Redesigning a nanobody against a MoaD/ThiS family protein

The target is a MoaD/ThiS family protein: MSNVSVKVLLFATFRKKYGSKELTIECDGTLKGLIESASRILGGEFYSDVYNSERGMVRDDLIFTVNGRNIKDLKGDIELKDGDVVAIFPPLAGGINSSKLIEV

The starting nanobody, numbered sequentially along its chain, is: QVQLVESGGGLVQAGGSLRLSCAASGSIHYILESGWYRQAPGKQRELVATIDLVGFIDYADSVKGRFTISRDNAKNTVYLQMNSLKPEDTAVYYCRHEAFKRGSVEDYWGQGTQVTVSS

The two are predicted to dock like this:
Amino acid sequence: MSNVSVKVLLFATFRKKYGSKELTIECDGTLKGLIESASRILGGEFYSDVYNSERGMVRDDLIFTVNGRNIKDLKGDIELKDGDVVAIFPPLAGGINSSKLIEV
Amino acid sequence: QVQLVESGGGLVQAGGSLRLSCAASGSIHYILESGWYRQAPGKQRELVATIDLVGFIDYADSVKGRFTISRDNAKNTVYLQMNSLKPEDTAVYYCRHEAFKRGSVEDYWGQGTQVTVSS
């Protein structure tokens, strides 16, 4: 089995720039593979907006979450699974702490 | 089951102000975006204001400079301060949370609160 189906949600200026809030992406289960596959739909500029190819990793000035968990808080190589949800926020000045959620 | 409850609506004269509040009755974990939407009779529901996880705020052009969205994480409450109200602001106002819950993204909507602005 080669590919997984991942839901990608875009927020803030990404939502405006790319005109989509949600996409379903088939990929090989890696973060790089997800971003490459999404770039084929959204355009090549998306790749450079999200991925730092020089460092081989997602840009560290973003908020990039998998199933509600920031990838900066995950250990080891990240493997995406069928049905996973990825949420991507571009860097913004003056925002709230990304690890805090509205709790009731 | 979580329910959202709007309050603060009512009848107000043009030029007046109202403050809407949206409270949740239970836990909503990992909120990605919160916002206010409105629907006037015979029209589609439209975005008024949103605030997302990183604090990015977006306003409809028709309300910029007059409305302010904010939230109080300690009270799990989202607010909409509406100043310089116009008759065209008359609508039912709905609050929304978009949140992650157990492998999916779910929308939570309130029942709405009526805002009526008389000329």
């Amino acid at each position: 089995m080669s590919n997984v189906s991942v839901k990608v949600l875009l927020f803030a200026t990404f939502r405006k720039k790319y005109g989509s809030k949600e996409l379903t992406i088939e990929c090989d289960g890696t973060l790089k593979g997800l971003i490459e596959s999404a770039s084929r739909i959204l355009g090549g500029e998306f790749y450079s907006d999200v991925y730092n190819s020089e460092r081989g990793m997602v840009r560290d000035d973003l908020i990039f979450t998998v199933n509600g968990r920031n990838i900066k808080d995950l250990k080891g190589d990240i493997e995406l699974k069928d049905g996973d949800v990825v949420a991507i926020f571009p860097p913004l000045a003056g925002g709230i702490n990304s690890s805090k959620l509205i709790e009731v | 089951q979580v329910q959202l409850v709007e309050s603060g609506g009512g009848l107000v004269q043009a030029g007046g102000s109202l403050r809407l509040s949206c409270a949740a009755s239970g836990s909503i974990h990992y909120i990605l975006e919160s916002g206010w939407y409105r629907q006037a009779p015979g029209k589609q529901r439209e975005l008024v204001a949103t605030i997302d996880l990183v604090g990015f705020i977006d306003y409809a052009d028709s309300v910029k400079g007059r409305f302010t969205i904010s939230r109080d994480n300690a009270k799990n409450t989202v607010y909409l301060q509406m100043n310089s109200l116009k008759p065209e602001d008359t609508a039912v106002y709905y609050c929304r949370h978009e949140a992650f819950k157990r492998g999916s993204v779910e929308d939570y909507w309130g029942q709405g609160t009526q805002v009526t602005v008389s000329s």

All structures and binding changes described here are a computational model's predictions, not experimental observations.

What happens when the nanobody's CDR1 takes I to V at position 31 and L to I at position 32?

Result: Predicted affinity falls, and the starting design remains the current lead. In that design, I31 rests against the target's I102, and L32 against its F11 and F89. Both replacements keep the hydrophobic character but alter size or branching. The variant cannot be placed reliably on the target, and the effects of the two cannot be separated.

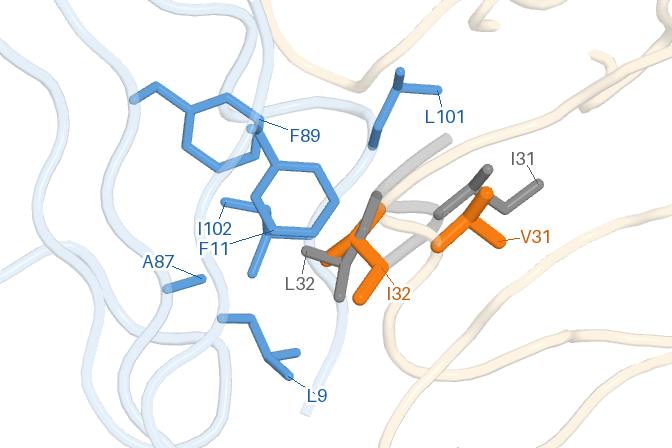
I31V and L32I near the target's F11, F89 and I102, with old side chains gray, new ones orange and target residues blue. Here and below, any dashes link polar atoms that lie close in one sampled model; the text follows the consensus of the predictions, so the two can differ.

How does the nanobody fare with F to L at position 56 and D to E at position 58 in CDR2, plus G to R at position 103 in CDR3?

Result: This variant comes out behind in the prediction. In the current lead, F56 covers the target's A12, T13 and K16, D58 forms a salt bridge with that same lysine, and G103 grazes the target's G83 and V85. The model finds no dependable arrangement for the variant, so the loss cannot be traced to any one replacement.

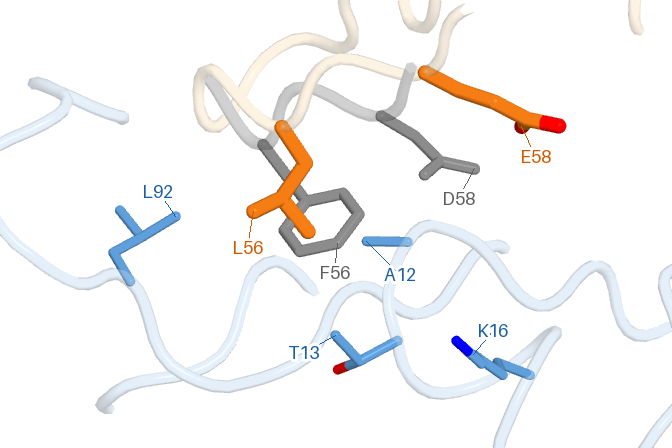
F56L and D58E beside the target's A12, T13 and K16.

What does L to G at position 32 in CDR1 do?

Result: It is predicted to strengthen binding, and the variant becomes the current lead. Glycine retains only faint contact with the target's F11 and F89, but the surrounding loop gains. Nanobody I28 forms a backbone hydrogen bond with the target's V104, and Y30 reaches the target's N67 and E103, while F100 in CDR3 loses N67. Glycine's flexibility may let CDR1 settle against the target's C-terminal tail, offsetting the lost hydrophobic contact in this setting.

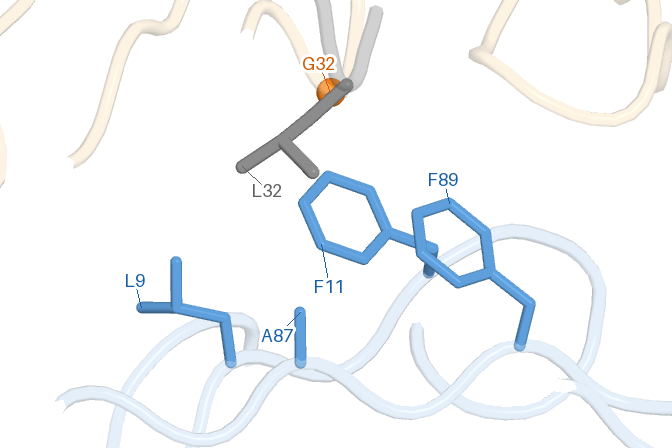
L32G next to the target's L9, F11, A87 and F89.

What about Y to V at position 30, also in CDR1?

Result: Predicted affinity falls sharply. The tyrosine spans the target's N67 and G68 and the tail residues L101 and E103. Valine has much less reach and no hydroxyl group, but the modelled complex is too uncertain to show whether either difference matters.

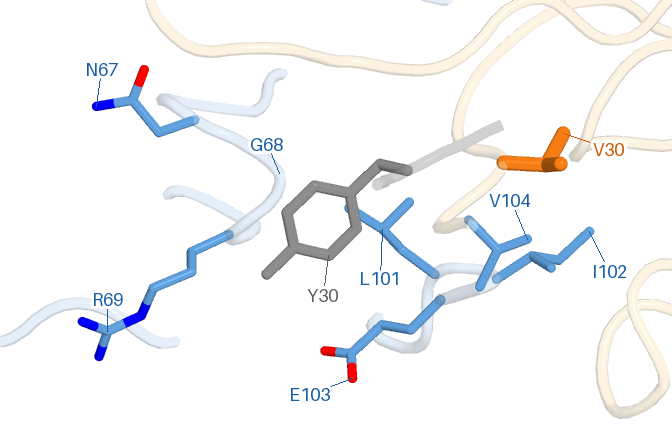
Y30V overlaid on the current lead's pose, near the target's N67, G68, L101 and E103.

What is the effect of S to R at position 104 in CDR3?

Result: The replacement is predicted to be strongly deleterious. The serine only brushes the target's V85, so the loss of that contact is an unlikely explanation. A long, positively charged side chain may be hard to accommodate here, though there is no trustworthy structure of the variant to check.

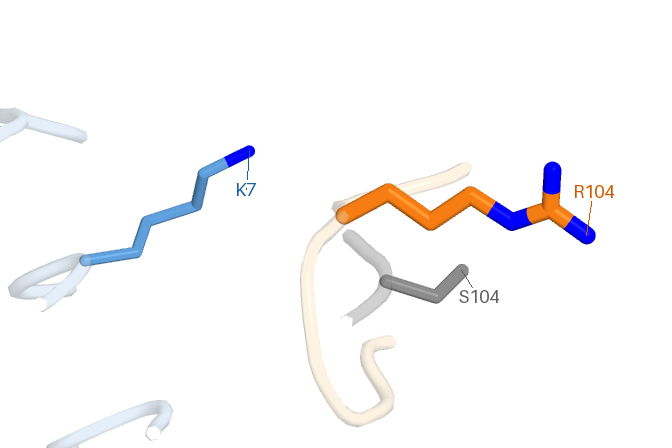
S104R with the target's K7.

How does L to R at position 53 in CDR2 play out?

Result: It is predicted to be roughly neutral, and the current lead stays. Leucine contacts the target's F89 and L101, whereas arginine keeps only F89. The nanobody shifts: I28 and H29 lose their backbone hydrogen bonds to the target's V104, Y30 leaves the target's E103, and E98 in CDR3 meets the target's F11. The hydrocarbon stem of arginine may partly stand in for leucine.

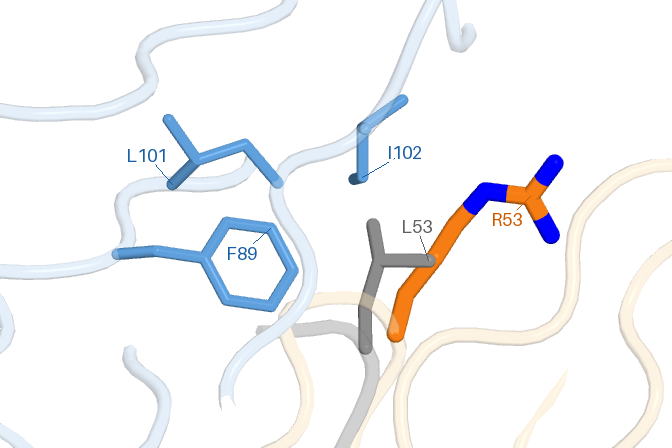
L53R beside the target's F89, L101 and I102.

What happens with I to S at position 28 and Y to T at position 30, both in CDR1?

Result: The pair comes out ahead in the prediction and is carried into the current lead. Serine keeps the hydrogen bond to the target's V104, which depends on the backbone. Threonine retains only the target's G68 from the tyrosine's broad footprint, while in CDR3, E98 gains contact with the target's F11 and F100 with G68.

A large ring at position 30 is evidently dispensable in the model. Threonine resembles valine in shape, so its hydroxyl may be what distinguishes them, but the accompanying serine prevents a clean comparison.

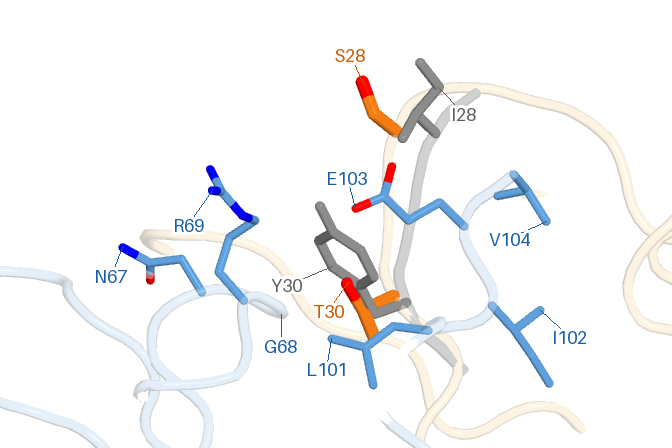
I28S and Y30T near the target's G68 and its tail from L101 to V104.

What follows from S to Y at position 28 in CDR1?

Result: The variant falls far behind in the prediction, with no reliable binding geometry. Both isoleucine and serine supported the backbone hydrogen bond to the target's V104. A bulky aromatic ring may disturb the loop's approach to the tail.

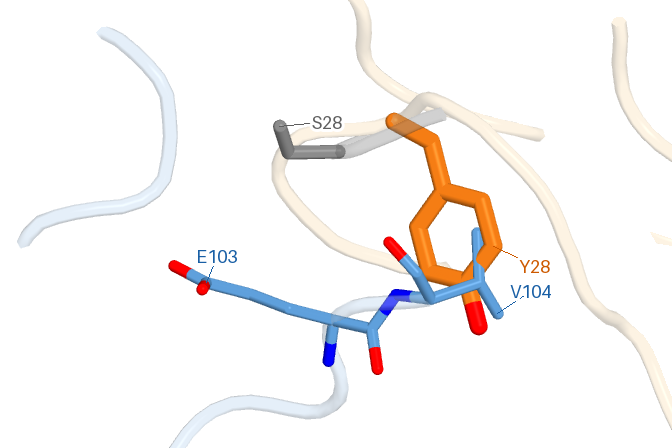
S28Y overlaid on the current lead's pose, beside the target's E103 and V104.

How does G to R at position 103 in CDR3 fare alone?

Result: It is predicted to weaken binding greatly. In the current lead, the glycine makes a backbone hydrogen bond with the target's G83, and its neighbor R102 already pairs with the target's D84. A second arginine might disrupt this particular loop arrangement, but the model cannot position the variant well enough to tell.

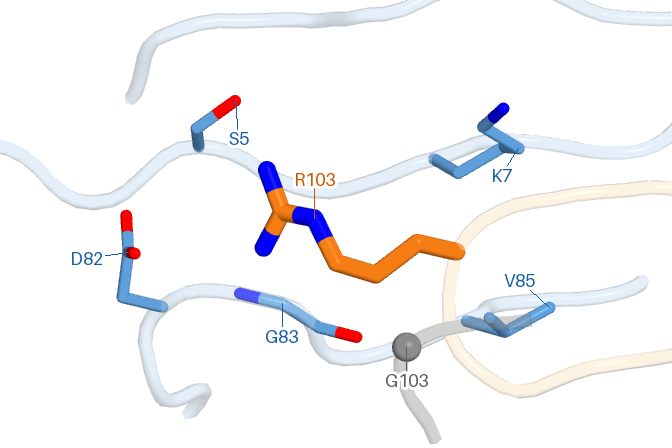
G103R near the target's D82, G83 and V85.

What about T to V at position 30 in CDR1 together with R to Y at position 102 in CDR3?

Result: Predicted affinity drops steeply. T30 sits against the target's G68. R102 contacts the target's N67, hydrogen bonds to the backbone of D82 and forms a salt bridge with D84. The variant gives up both a hydroxyl at position 30 and a charge suited to that acidic loop. Either could matter, and its placement is too uncertain to decide.

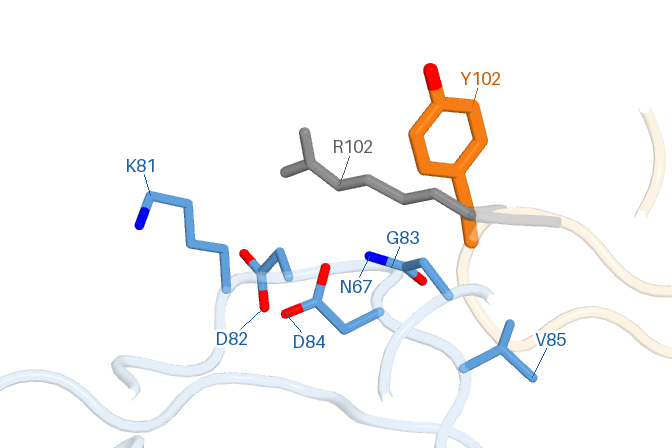
R102Y overlaid on the current lead's pose, near the target's N67, D82 and D84.

What does F to V at position 100 in CDR3 do?

Result: On its own, this replacement is predicted to be highly deleterious. The phenylalanine lies across the target's G68 and the strand residues L9, V85 and A87. Valine may leave too much of this hydrophobic surface uncovered with the rest of the current lead unchanged, although no dependable complex emerges to show it.

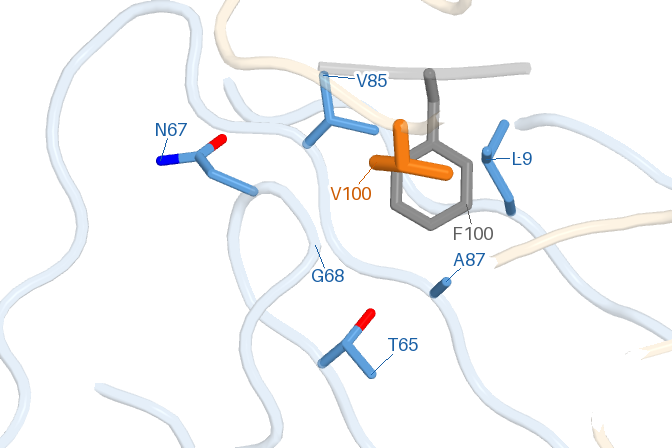
F100V among the target's L9, G68, V85 and A87.

How does the nanobody respond to G to H at position 26 and S to A at position 27 in CDR1, with R to N at position 102 in CDR3?

Result: The variant comes out well behind in the prediction, and its position on the target is unresolved. G26 and S27 only skim the target's V104, while R102 engages its N67, D82 and D84. Asparagine is shorter and cannot form the salt bridge. That is a plausible cost, but the CDR1 replacements could also contribute.

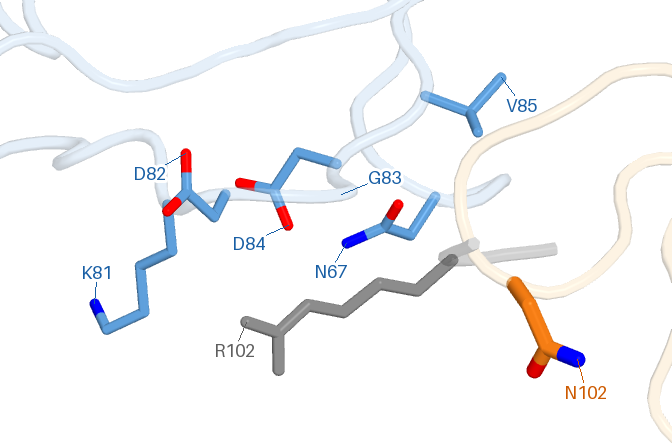
R102N overlaid on the current lead's pose, near the target's N67, D82 and D84.

What happens with F to N at position 56 in CDR2 and F to L at position 100 in CDR3?

Result: Together they are predicted to weaken binding substantially. N56 keeps the target's A12 but loses T13 and L92. L100 keeps the target's G68 and A87 but loses L9 and V85. Nanobody T30 gains a hydrogen bond to the G68 backbone, which apparently does not offset the reduced coverage at both sites.

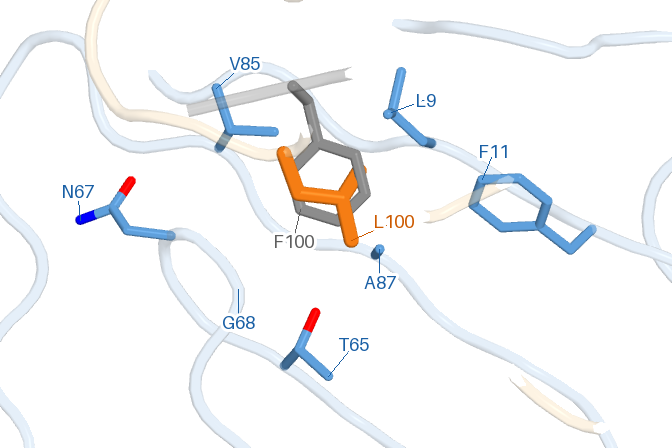
F100L near the target's L9, G68, V85 and A87.

What is the effect of V to T at position 54 in CDR2?

Result: Predicted affinity rises, and this variant takes over as the current lead. Threonine is close to valine in shape and touches the same target residues, I63, F89 and L92. Elsewhere, the salt bridge between nanobody D58 and the target's K16 disappears. These contacts do not explain the improvement.

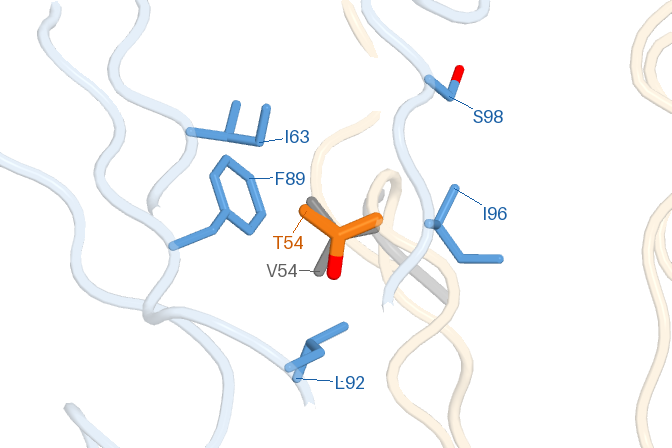
V54T beside the target's I63, F89 and L92.

What comes of combining G to L at position 32 in CDR1 with F to V at position 100 and G to R at position 103 in CDR3?

Result: The combination is predicted to be beneficial and becomes the current lead. Where glycine hardly made contact, the restored leucine covers the target's F11, A87 and F89. V100 keeps the target's V85 and adds N67, giving up L9, G68 and A87. R103 trades glycine's backbone hydrogen bond with the target's G83 for side-by-side contact with G83 and D84, a hydrogen bond to the D82 backbone and a salt bridge with D84. R102, in turn, lets go of the target's N67, D82 and D84. Nanobody T30 also gains a hydrogen bond to the target's G68 backbone, and framework N76 meets the target's V104.

Both CDR3 replacements were strongly unfavorable alone, in a design that still had V54. Here, leucine may take over hydrophobic surface vacated by the phenylalanine while one arginine takes over from the other. No single replacement can be given the credit.

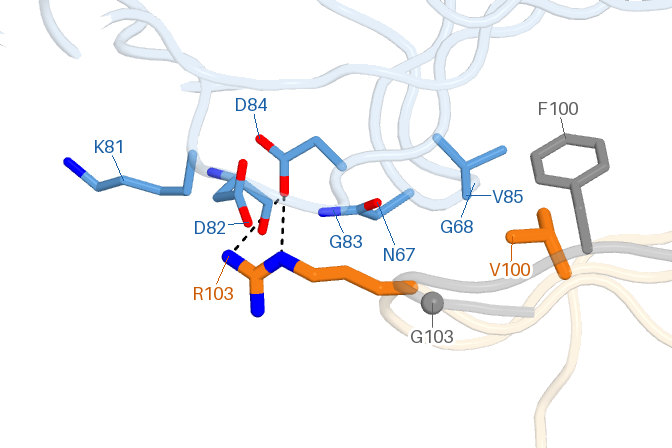
F100V and G103R near the target's N67, D82, G83, D84 and V85.

What about L to M at position 53 and F to Y at position 56 in CDR2, with E to L at position 98 in CDR3?

Result: Predicted affinity is essentially unchanged, so the current lead is kept. M53 holds the target's F89 and L101 and adds T65. Y56 keeps the target's A12 and T13 but loses L92. Position 98 exchanges a salt bridge with the target's R15 for hydrophobic contact with F11. Nanobody V2 and I31 lose side-chain contact with the tail, and R103 loses its hydrogen bond to the target's D82. The gains and losses may simply cancel.

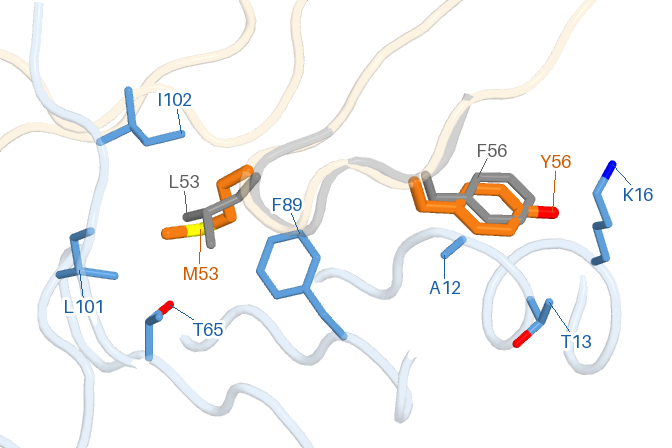
L53M and F56Y near the target's A12, T13, T65, F89 and L101.

The best design overall carries I to S at position 28, Y to T at position 30, V to T at position 54, F to V at position 100 and G to R at position 103, with position 32 back at leucine. It comes out far ahead of the start in the prediction, with a confidently modelled interface.

Its sequence is: QVQLVESGGGLVQAGGSLRLSCAASGSSHTILESGWYRQAPGKQRELVATIDLTGFIDYADSVKGRFTISRDNAKNTVYLQMNSLKPEDTAVYYCRHEAVKRRSVEDYWGQGTQVTVSS

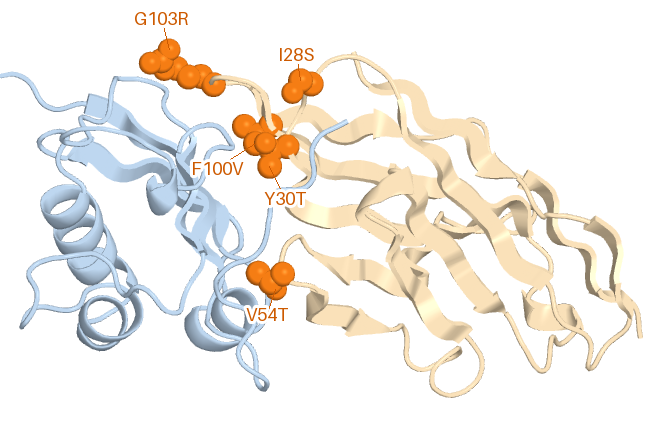
The whole final complex, with the target pale blue, the nanobody pale orange and side chains that differ from the start shown as orange spheres.

The predictions favor a binder that covers the target's hydrophobic face and holds its C-terminal tail. Nanobody L32, L53 and T54 gather around the target's F89, an aromatic residue at position 56 covers its A12 and T13, and V100 and V105 meet its V85. At the tail, nanobody H29 and I31 make backbone hydrogen bonds to V104 and I102, supported by framework contacts. A small side chain with a hydroxyl suits position 30, next to the target's G68 backbone.

The favored designs also offer an arginine, from position 102 or 103, to the target's acidic loop at D82 and D84. Nanobody E33 and E98 pair with the target's R15, though position 98 appears flexible in its requirements, as does position 53.

The predictions argue against tyrosine at position 28, valine at position 30, arginine at position 104 and shrinking both phenylalanines at once. Valine at position 100 and arginine at position 103 are favored only as a pair, alongside L32 and T54, so a replacement here is best judged together with its neighbors.